The starting design is a nanobody modelled against bacterial large ribosomal subunit protein uL23.

Target sequence: MSTIYDVLRRPLITEKTNYQAGKLHQYVFEVADDATRTLVKDAVEKIFNVTVLRVNLINVPAKQSRRGRSRRVVVTREGYKKAIVTLAPEDSIPLFEGV

Starting nanobody: QVQLVESGGGLVQAGGSLRLSCAASGLTDSLRIMAWFRRAPGKEREFVAAINLVFGITYYADSVKGRFTISRDHAKNTVSLQMNSLRPEDTAVYYCAALTRMIELSRVRVETMDYWGQGTRVTVSA

A model of the two together, with the target as the first chain:
């Protein structure tokens, strides 16, 4: 069972998430599979000393392909859960420098 | 509340390597950033490297990029500085510092840090 100290696995850094952070005050994280909106909100607020207005959780499905003569299914990327965290306008999470 | 203890300093020939360690003790759950600074003889303290304790993101001064590596051990309250390809100009007292706020690592500077160690001396001979 995840706690506020381990529910956030890593920040997701892409061109889209950079735009979300810079323009929309939205920060995207990979989170534990058992994450809830409340747990993510509490974790972000405590760890980064910010006010969270909203958390959206998205289950990203595993990628699969068929391989070999038997046509067996192979998972090429495991599924994961991501959270989109919207902060109050005056707050920011300074994670994108140095990546 | 938080105490920082550096170790691993010493004398080394140019081209050599040293590994510095910084152990944090006390109320360490509030720490967000740890950093290394150095003071060369006759100069002001300057930034060397920093690490974000939440995700392990790192940042380096240009003068040490590619030669120094900051890392944390499995426990989040100890950080190390691996110093390779040492030069005489790396001679300094090296200080560990810690910060309880999350800021951009490029903004880490002497006046931002909450806690300091006593320093460990590194001497690089020609």
């Amino acid at each position: 069972m995840s706690t506020i100290y381990d529910v956030l696995r890593r920040p997701l850094i892409t061109e889209k998430t950079n735009y979300q952070a810079g323009k929309l005050h939205q920060y995207v994280f990979e989170v534990a599979d058992d994450a809830t909106r409340t747990l993510v909100k509490d974790a972000v607020e405590k760890i980064f000393n910010v006010t969270v207005l909203r958390v959206n959780l998205i289950n990203v499905p595993a990628k699969q392909s068929r391989r070999g003569r038997s046509r067996r299914v192979v998972v090429t990327r495991e599924g994961y859960k991501k959270a989109i965290v919207t902060l109050a306008p005056e707050d920011s999470i300074p994670l994108f420098e140095g990546v | 509340q938080v105490q920082l203890v550096e170790s691993g300093g010493g004398l080394v020939q140019a081209g050599g390597s040293l590994r510095l360690s910084c152990a944090a003790s006390g109320l360490t759950d509030s720490l967000r950033i740890m950093a290394w600074f150095r003071r060369a003889p006759g100069k002001e303290r300057e930034f060397v490297a920093a690490i974000n304790l939440v995700f392990g993101i790192t940042y380096y001064a240009d003068s040490v990029k590619g030669r120094f590596t900051i890392s944390r051990d499995h426990a989040k309250n100890t950080v190390s500085l691996q110093m390779n390809s040492l030069r005489p100009e790396d001679t300094a007292v090296y200080y560990c510092a810690a910060l309880t706020r999350m800021i951009e690592l490029s903004r880490v500077r002497v006046e931002t840090m909450d806690y300091w160690g006593q320093g460990t001396r590194v001497t690089v001979s020609a």

Numbering runs sequentially along each chain, not by an antibody scheme. In CDR2, binder F55 nestles among target L8, R9, R10, P11, F29 and F48, while binder V54 leans on target I47. R32 in CDR1 also touches that isoleucine and hydrogen-bonds to its backbone. In CDR3, M102, E104 and S106 together cover target F48, P94 and E97. All structures and outcomes here are computed, with nothing measured in a laboratory.

Each mutant is built on and compared with the best design so far, the incumbent. Substitutions always refer to the binder.

## Mutant 1: F55Y

Binder F55 sits between target residues 8–11, F29 and F48. Does F55Y improve or worsen predicted binding?

It worsens it. No reliable pose emerges, but the added hydroxyl may be hard to accommodate in this largely nonpolar pocket.

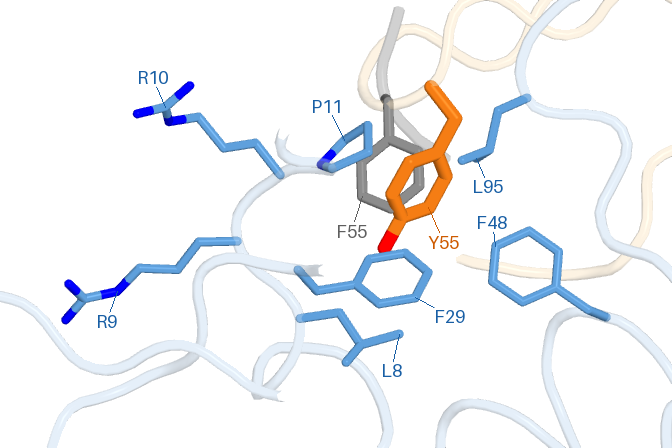
F55Y is shown with target L8, P11, F29 and F48, the old side chain gray, the new one orange and the target blue. These views use one predicted model apiece and draw its polar contacts as dashes; the description keeps to bonds found in a majority of the models.

## Mutant 2: M102V

Binder M102 rests on target F48 and P94. Does M102V disrupt the modelled association?

No, it is about the same, and the incumbent stays. Valine's placement is uncertain, though methionine's length seems dispensable.

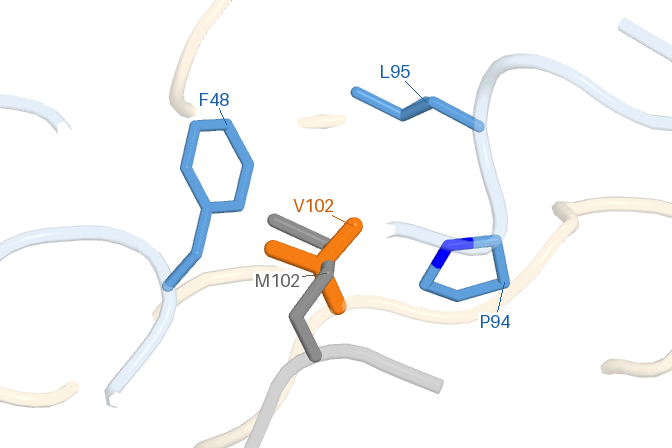
M102V appears beside target F48, P94 and L95.

## Mutant 3: N52L

Binder N52, in CDR2, has no consistent target contact. With N52L, is predicted binding increased, decreased or unchanged?

Essentially unchanged. Leucine reaches target L95, but this nonpolar contact brings no clear gain and is not kept.

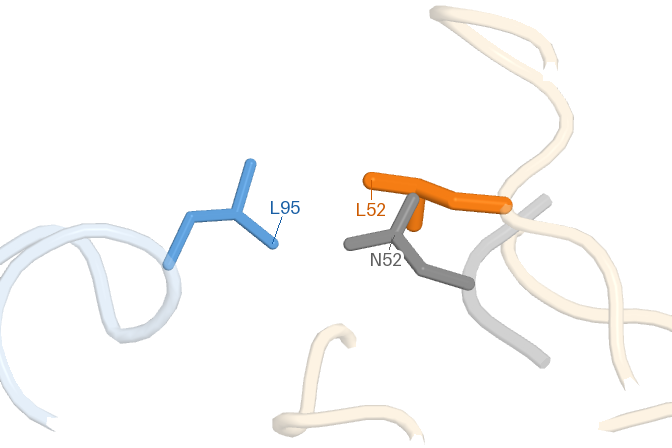
N52L appears with target L95.

## Mutant 4: S106I

Binder S106 hydrogen-bonds to target E97. How is predicted binding affected by S106I?

It isn't, really, so serine stays. The pose is uncertain, but isoleucine has no hydroxyl, suggesting that serine's contributes little here.

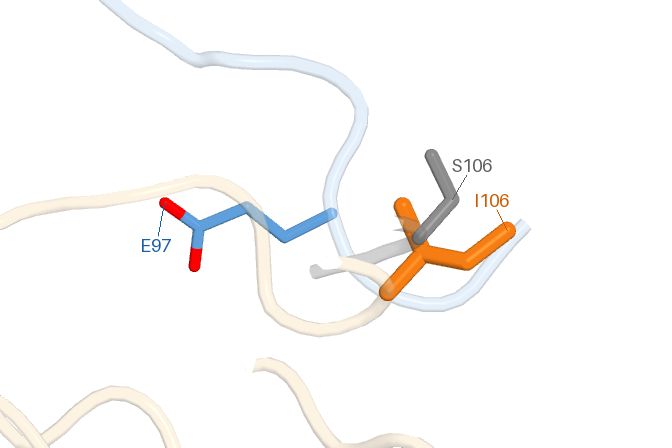
S106I is drawn with target E97.

## Mutant 5: N52G+L105F

Neither binder N52 nor CDR3's L105 steadily touches the target. True or false: with N52G+L105F, the nanobody is expected to bind less well than the incumbent.

True. No dependable pose results, and the contacts neither explain the loss nor single out one substitution.

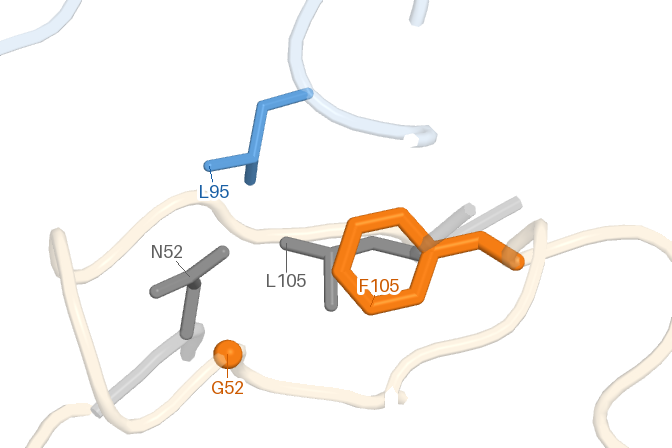
N52G+L105F is shown with target L95.

## Mutant 6: I57A

Binder I57, in CDR2, makes no lasting target contact. Does I57A strengthen or weaken predicted binding?

It weakens it, leaving the pose unsettled. Isoleucine's bulk may support the loop carrying binder F55.

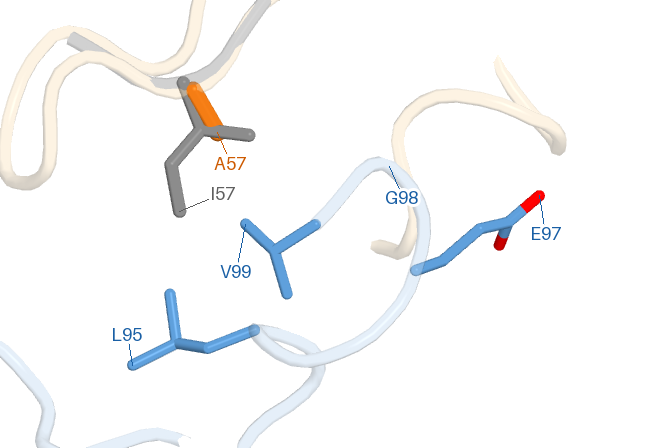
I57A is overlaid on the incumbent's pose with target L95, E97, G98 and V99.

## Mutant 7: R32K+T58N

Binder R32 hydrogen-bonds to the backbone of target I47, while CDR2's T58 has no regular target partner. Does R32K+T58N disrupt the modelled association?

Yes, it does, and no clear pose forms. Lysine may not reproduce arginine's bonding geometry, although T58N could also be responsible.

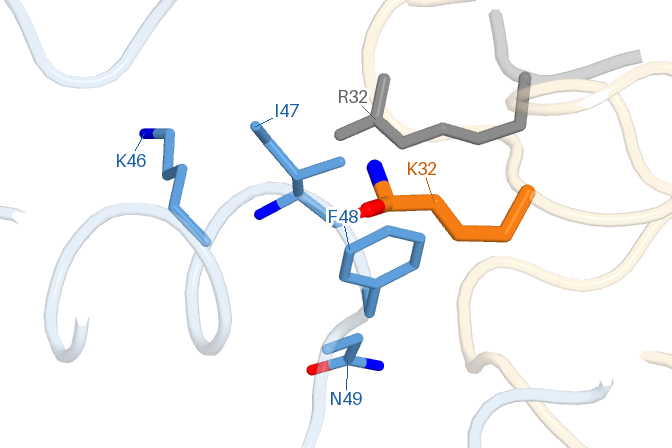
R32K appears with target K46, I47, F48 and N49.

## Mutant 8: V54Y+E104Y

Binder V54 touches target I47, and binder E104 lies against target P94 and the likewise negative E97. Is predicted binding increased, decreased or unchanged by V54Y+E104Y?

Greatly increased, and this mutant becomes the incumbent. Binder Y54 hydrogen-bonds to the backbone of target I4, D6 and L8 and presses against target Y5, L8 and I47. Binder Y104 keeps glutamate's neighbours without its charge. Both anchoring a target loop and relieving repulsion plausibly help, but their shares cannot be separated here.

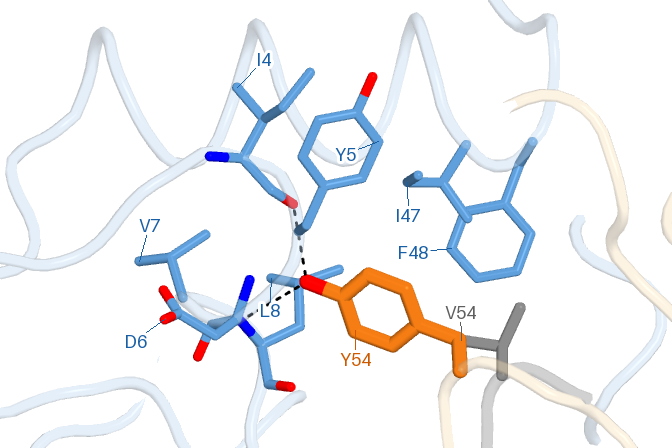
V54Y is drawn with target residues 4–8, I47 and F48.

## Mutant 9: Y54L+F55M

Binder Y54 now grips the target's I4–L8 loop, and binder F55 fills its pocket, which also includes target L95. How does Y54L+F55M affect predicted binding?

Very negatively, with no trustworthy pose. Both replacements are hydrophobic, so greasiness alone seems unable to replace two rings and a hydroxyl.

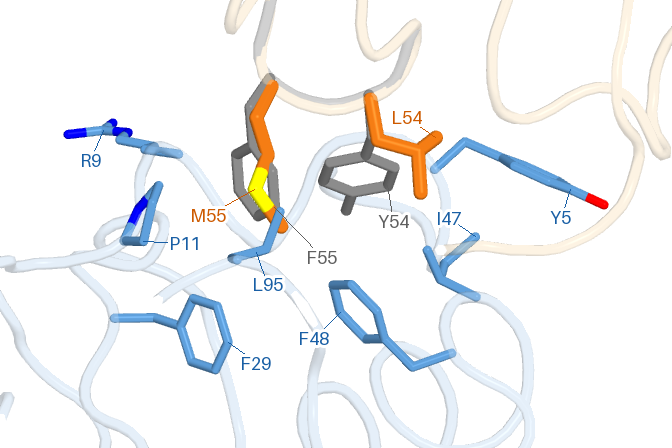
Y54L+F55M is overlaid on the incumbent's pose with target Y5, P11, F29, I47 and F48.

## Mutant 10: Y54P+F55H

Binder Y54 and F55 occupy the same target loop and pocket. True or false: Y54P+F55H is predicted to bind less well than the incumbent.

True, by a wide margin, and its placement is unresolved. Proline may distort CDR2, and histidine may be too polar for the pocket.

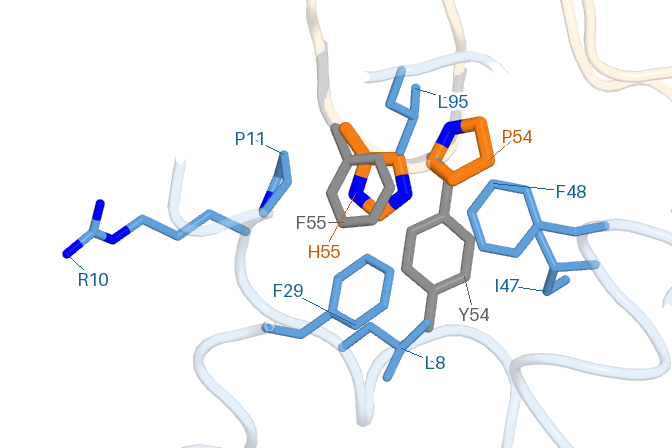
Y54P+F55H is laid onto the incumbent's pose with target L8, P11, F29 and I47.

## Mutant 11: Y54M+F55N

Binder Y54 bonds to the target backbone, while binder F55 meets target F29 and F48. Does Y54M+F55N improve or worsen computed binding?

It worsens it sharply, giving no settled pose. Methionine lacks the hydroxyl and asparagine is small and polar; either could account for the loss.

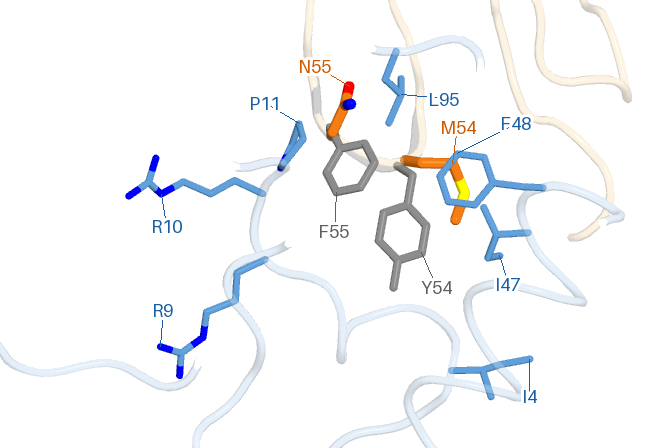
Y54M+F55N is overlaid on the incumbent's pose with target I4, P11, I47 and F48.

## Mutant 12: M102V

Binder M102 still rests on target F48 and P94, now in a nanobody carrying Y54 and Y104. Does M102V disrupt the modelled association?

No, it promotes it, and V102 joins the incumbent. Valine touches the same two residues. Since this substitution is neutral in the starting design, its compact, less flexible side chain may pay off only once the surrounding interface is better anchored.

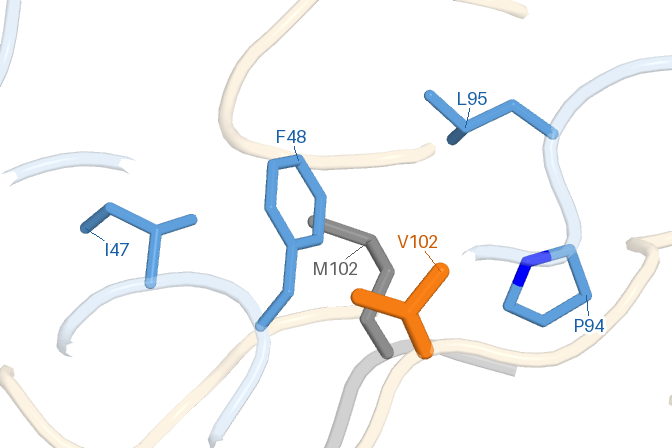
M102V appears with target I47, F48, P94 and L95.

## Mutant 13: S106Y

Binder S106 now hydrogen-bonds through its backbone to target E97. Would you class predicted binding with S106Y as increased, decreased or unchanged?

Greatly decreased, without a reliable pose. The bulky ring may unsettle CDR3 in this particular sequence.

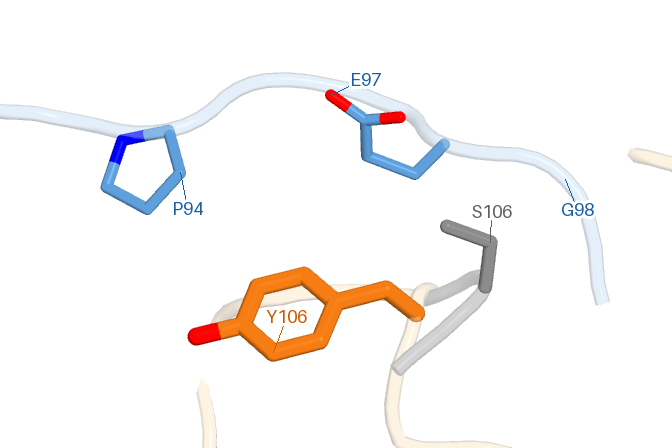
S106Y is shown with target P94, E97 and G98.

## Mutant 14: L31I+S106Y

Binder L31, in CDR1, has no persistent target contact, while binder S106 bonds to target E97. How is predicted binding affected by L31I+S106Y?

Very negatively, and the pose is again uncertain. S106Y alone produces a large loss, which L31I evidently does not repair.

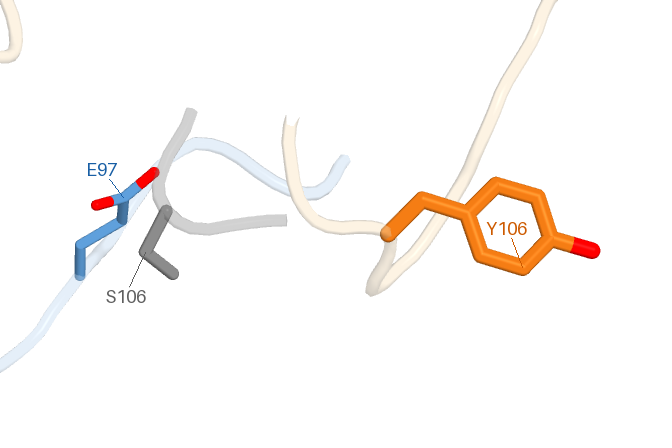
S106Y is laid onto the incumbent's pose with target E97.

## Mutant 15: N52I+S106Y

Binder N52 grazes target L95, and binder S106 has its backbone bond to target E97. True or false: N52I+S106Y is expected to bind less well than the incumbent.

False; predicted binding improves, and both substitutions carry forward. Binder I52 still only brushes target L95, and binder Y106 has no steady target contact. Elsewhere, binder I57 gains contact with target P11, binder Y104 bonds to the backbone of target F96, and binder V102 loses target P94.

Comparison with S106Y alone shows that N52I makes the difference when Y106 is present. The pair may reseat the two loops, though their own contacts do not explain the gain.

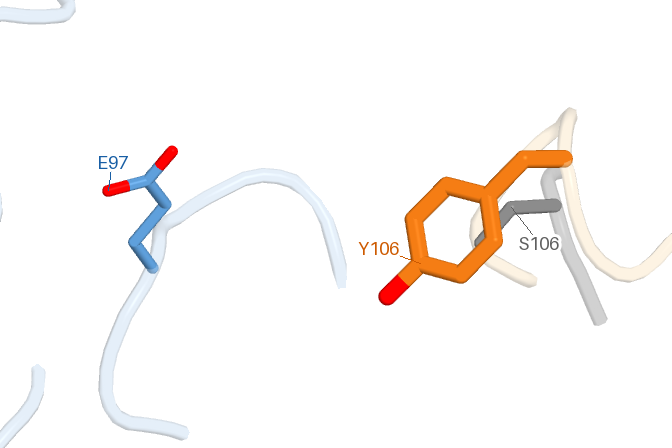
S106Y is drawn with target E97.

## Mutant 16: Y54I

Binder Y54 now bonds to the backbone of target I4, D6, V7 and L8 and touches target Y5, L8 and I47. Does Y54I improve or worsen predicted binding?

It worsens it. Isoleucine retains only target I47, although binder V102 regains target P94. Losing the hold on the target loop is the likely cost.

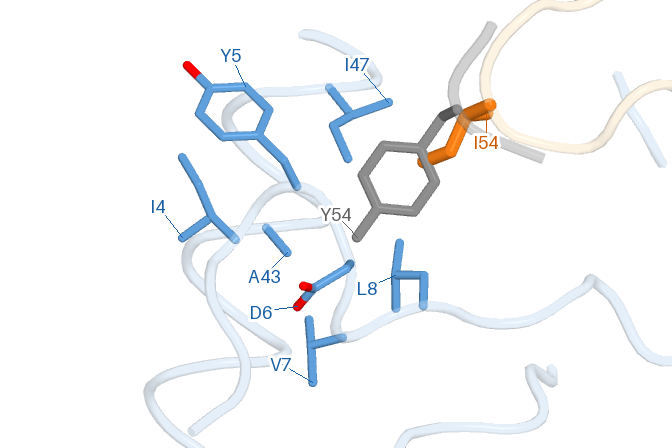
Y54I appears with target residues 4–8, A43 and I47.

## Mutant 17: R32Q+F55Y

Binder R32 bonds to the backbone of target K46 and I47, and binder F55 fills its usual pocket. Does R32Q+F55Y disrupt the modelled association?

Yes, severely, leaving no dependable pose. F55Y is already unfavorable alone in the starting design, and the shorter, neutral glutamine may also lose arginine's hold on the target helix.

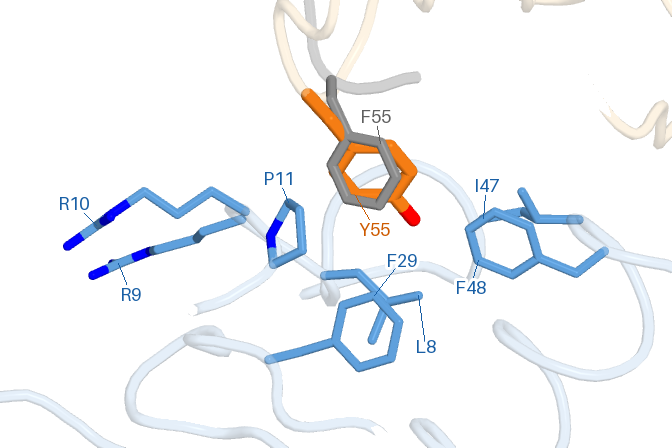
F55Y is shown with target residues 8–11, F29, I47 and F48.

## Mutant 18: Y54F

Binder Y54 both lies against and hydrogen-bonds to the target's I4–L8 loop. Is predicted binding increased, decreased or unchanged by Y54F?

Greatly decreased, with no clear pose. Only the hydroxyl is removed, which points to the importance of its hydrogen bonds. The contacts do not explain why phenylalanine fares worse than isoleucine.

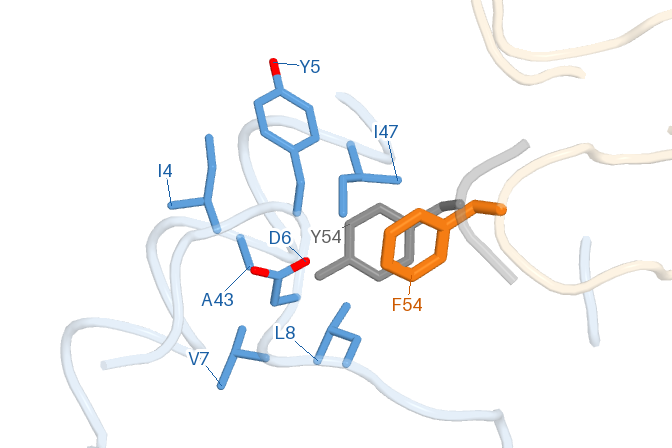
Y54F is drawn with target residues 4–8, A43 and I47.

## Mutant 19: I103M

Binder I103, in CDR3, only skims target P94. How is predicted binding affected by I103M?

Negatively, so isoleucine stays. Methionine makes the same glancing contact, and binder V102 gains target L95. The contacts do not account for the loss; perhaps branched isoleucine holds the loop in shape better.

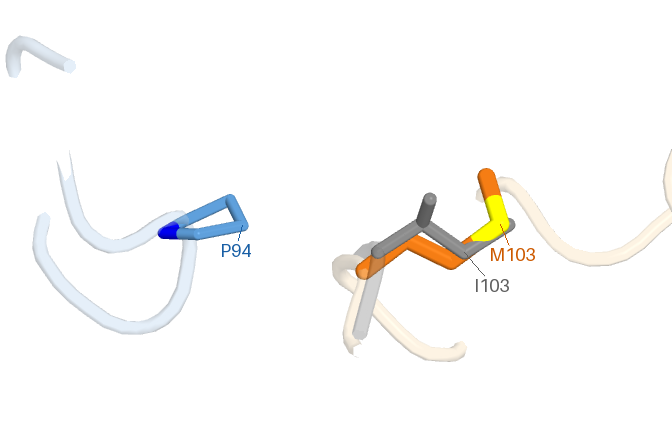
I103M appears beside target P94.

## What the target wants

The best design overall is mutant 15, carrying N52I+V54Y+M102V+E104Y+S106Y. It is predicted to bind far better than the start, with a confidently modelled interface.

Final nanobody: QVQLVESGGGLVQAGGSLRLSCAASGLTDSLRIMAWFRRAPGKEREFVAAIILYFGITYYADSVKGRFTISRDHAKNTVSLQMNSLRPEDTAVYYCAALTRVIYLYRVRVETMDYWGQGTRVTVSA

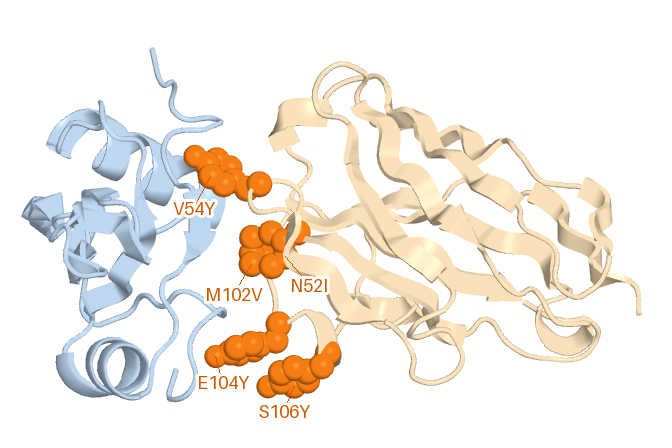
The final complex shows the target in pale blue and the binder in pale orange, with side chains that differ from the start as orange spheres.

The predictions favor two distinct aromatics in CDR2: tyrosine at 54, to hydrogen-bond to the backbone of the target's I4–L8 loop, and phenylalanine at 55, to fill the pocket lined by target residues 8–11, F29, F48 and L95. Around them, binder R32 bonds to the backbone of target K46 and I47, and binder I57 covers target P11.

In CDR3 they favor a compact hydrophobic residue at 102, against target F48. An uncharged tyrosine at binder 104 lies on target P94 and L95 and bonds to the backbone of target F96 and V99, although neither its contribution nor that of binder R32 is tested alone.

The predictions argue against removing the hydroxyl at binder 54, adding one at 55, replacing both rings, trimming I57 to alanine or exchanging I103 for methionine. Tyrosine at binder 106 is favored only alongside I52, so those two are best treated as a pair.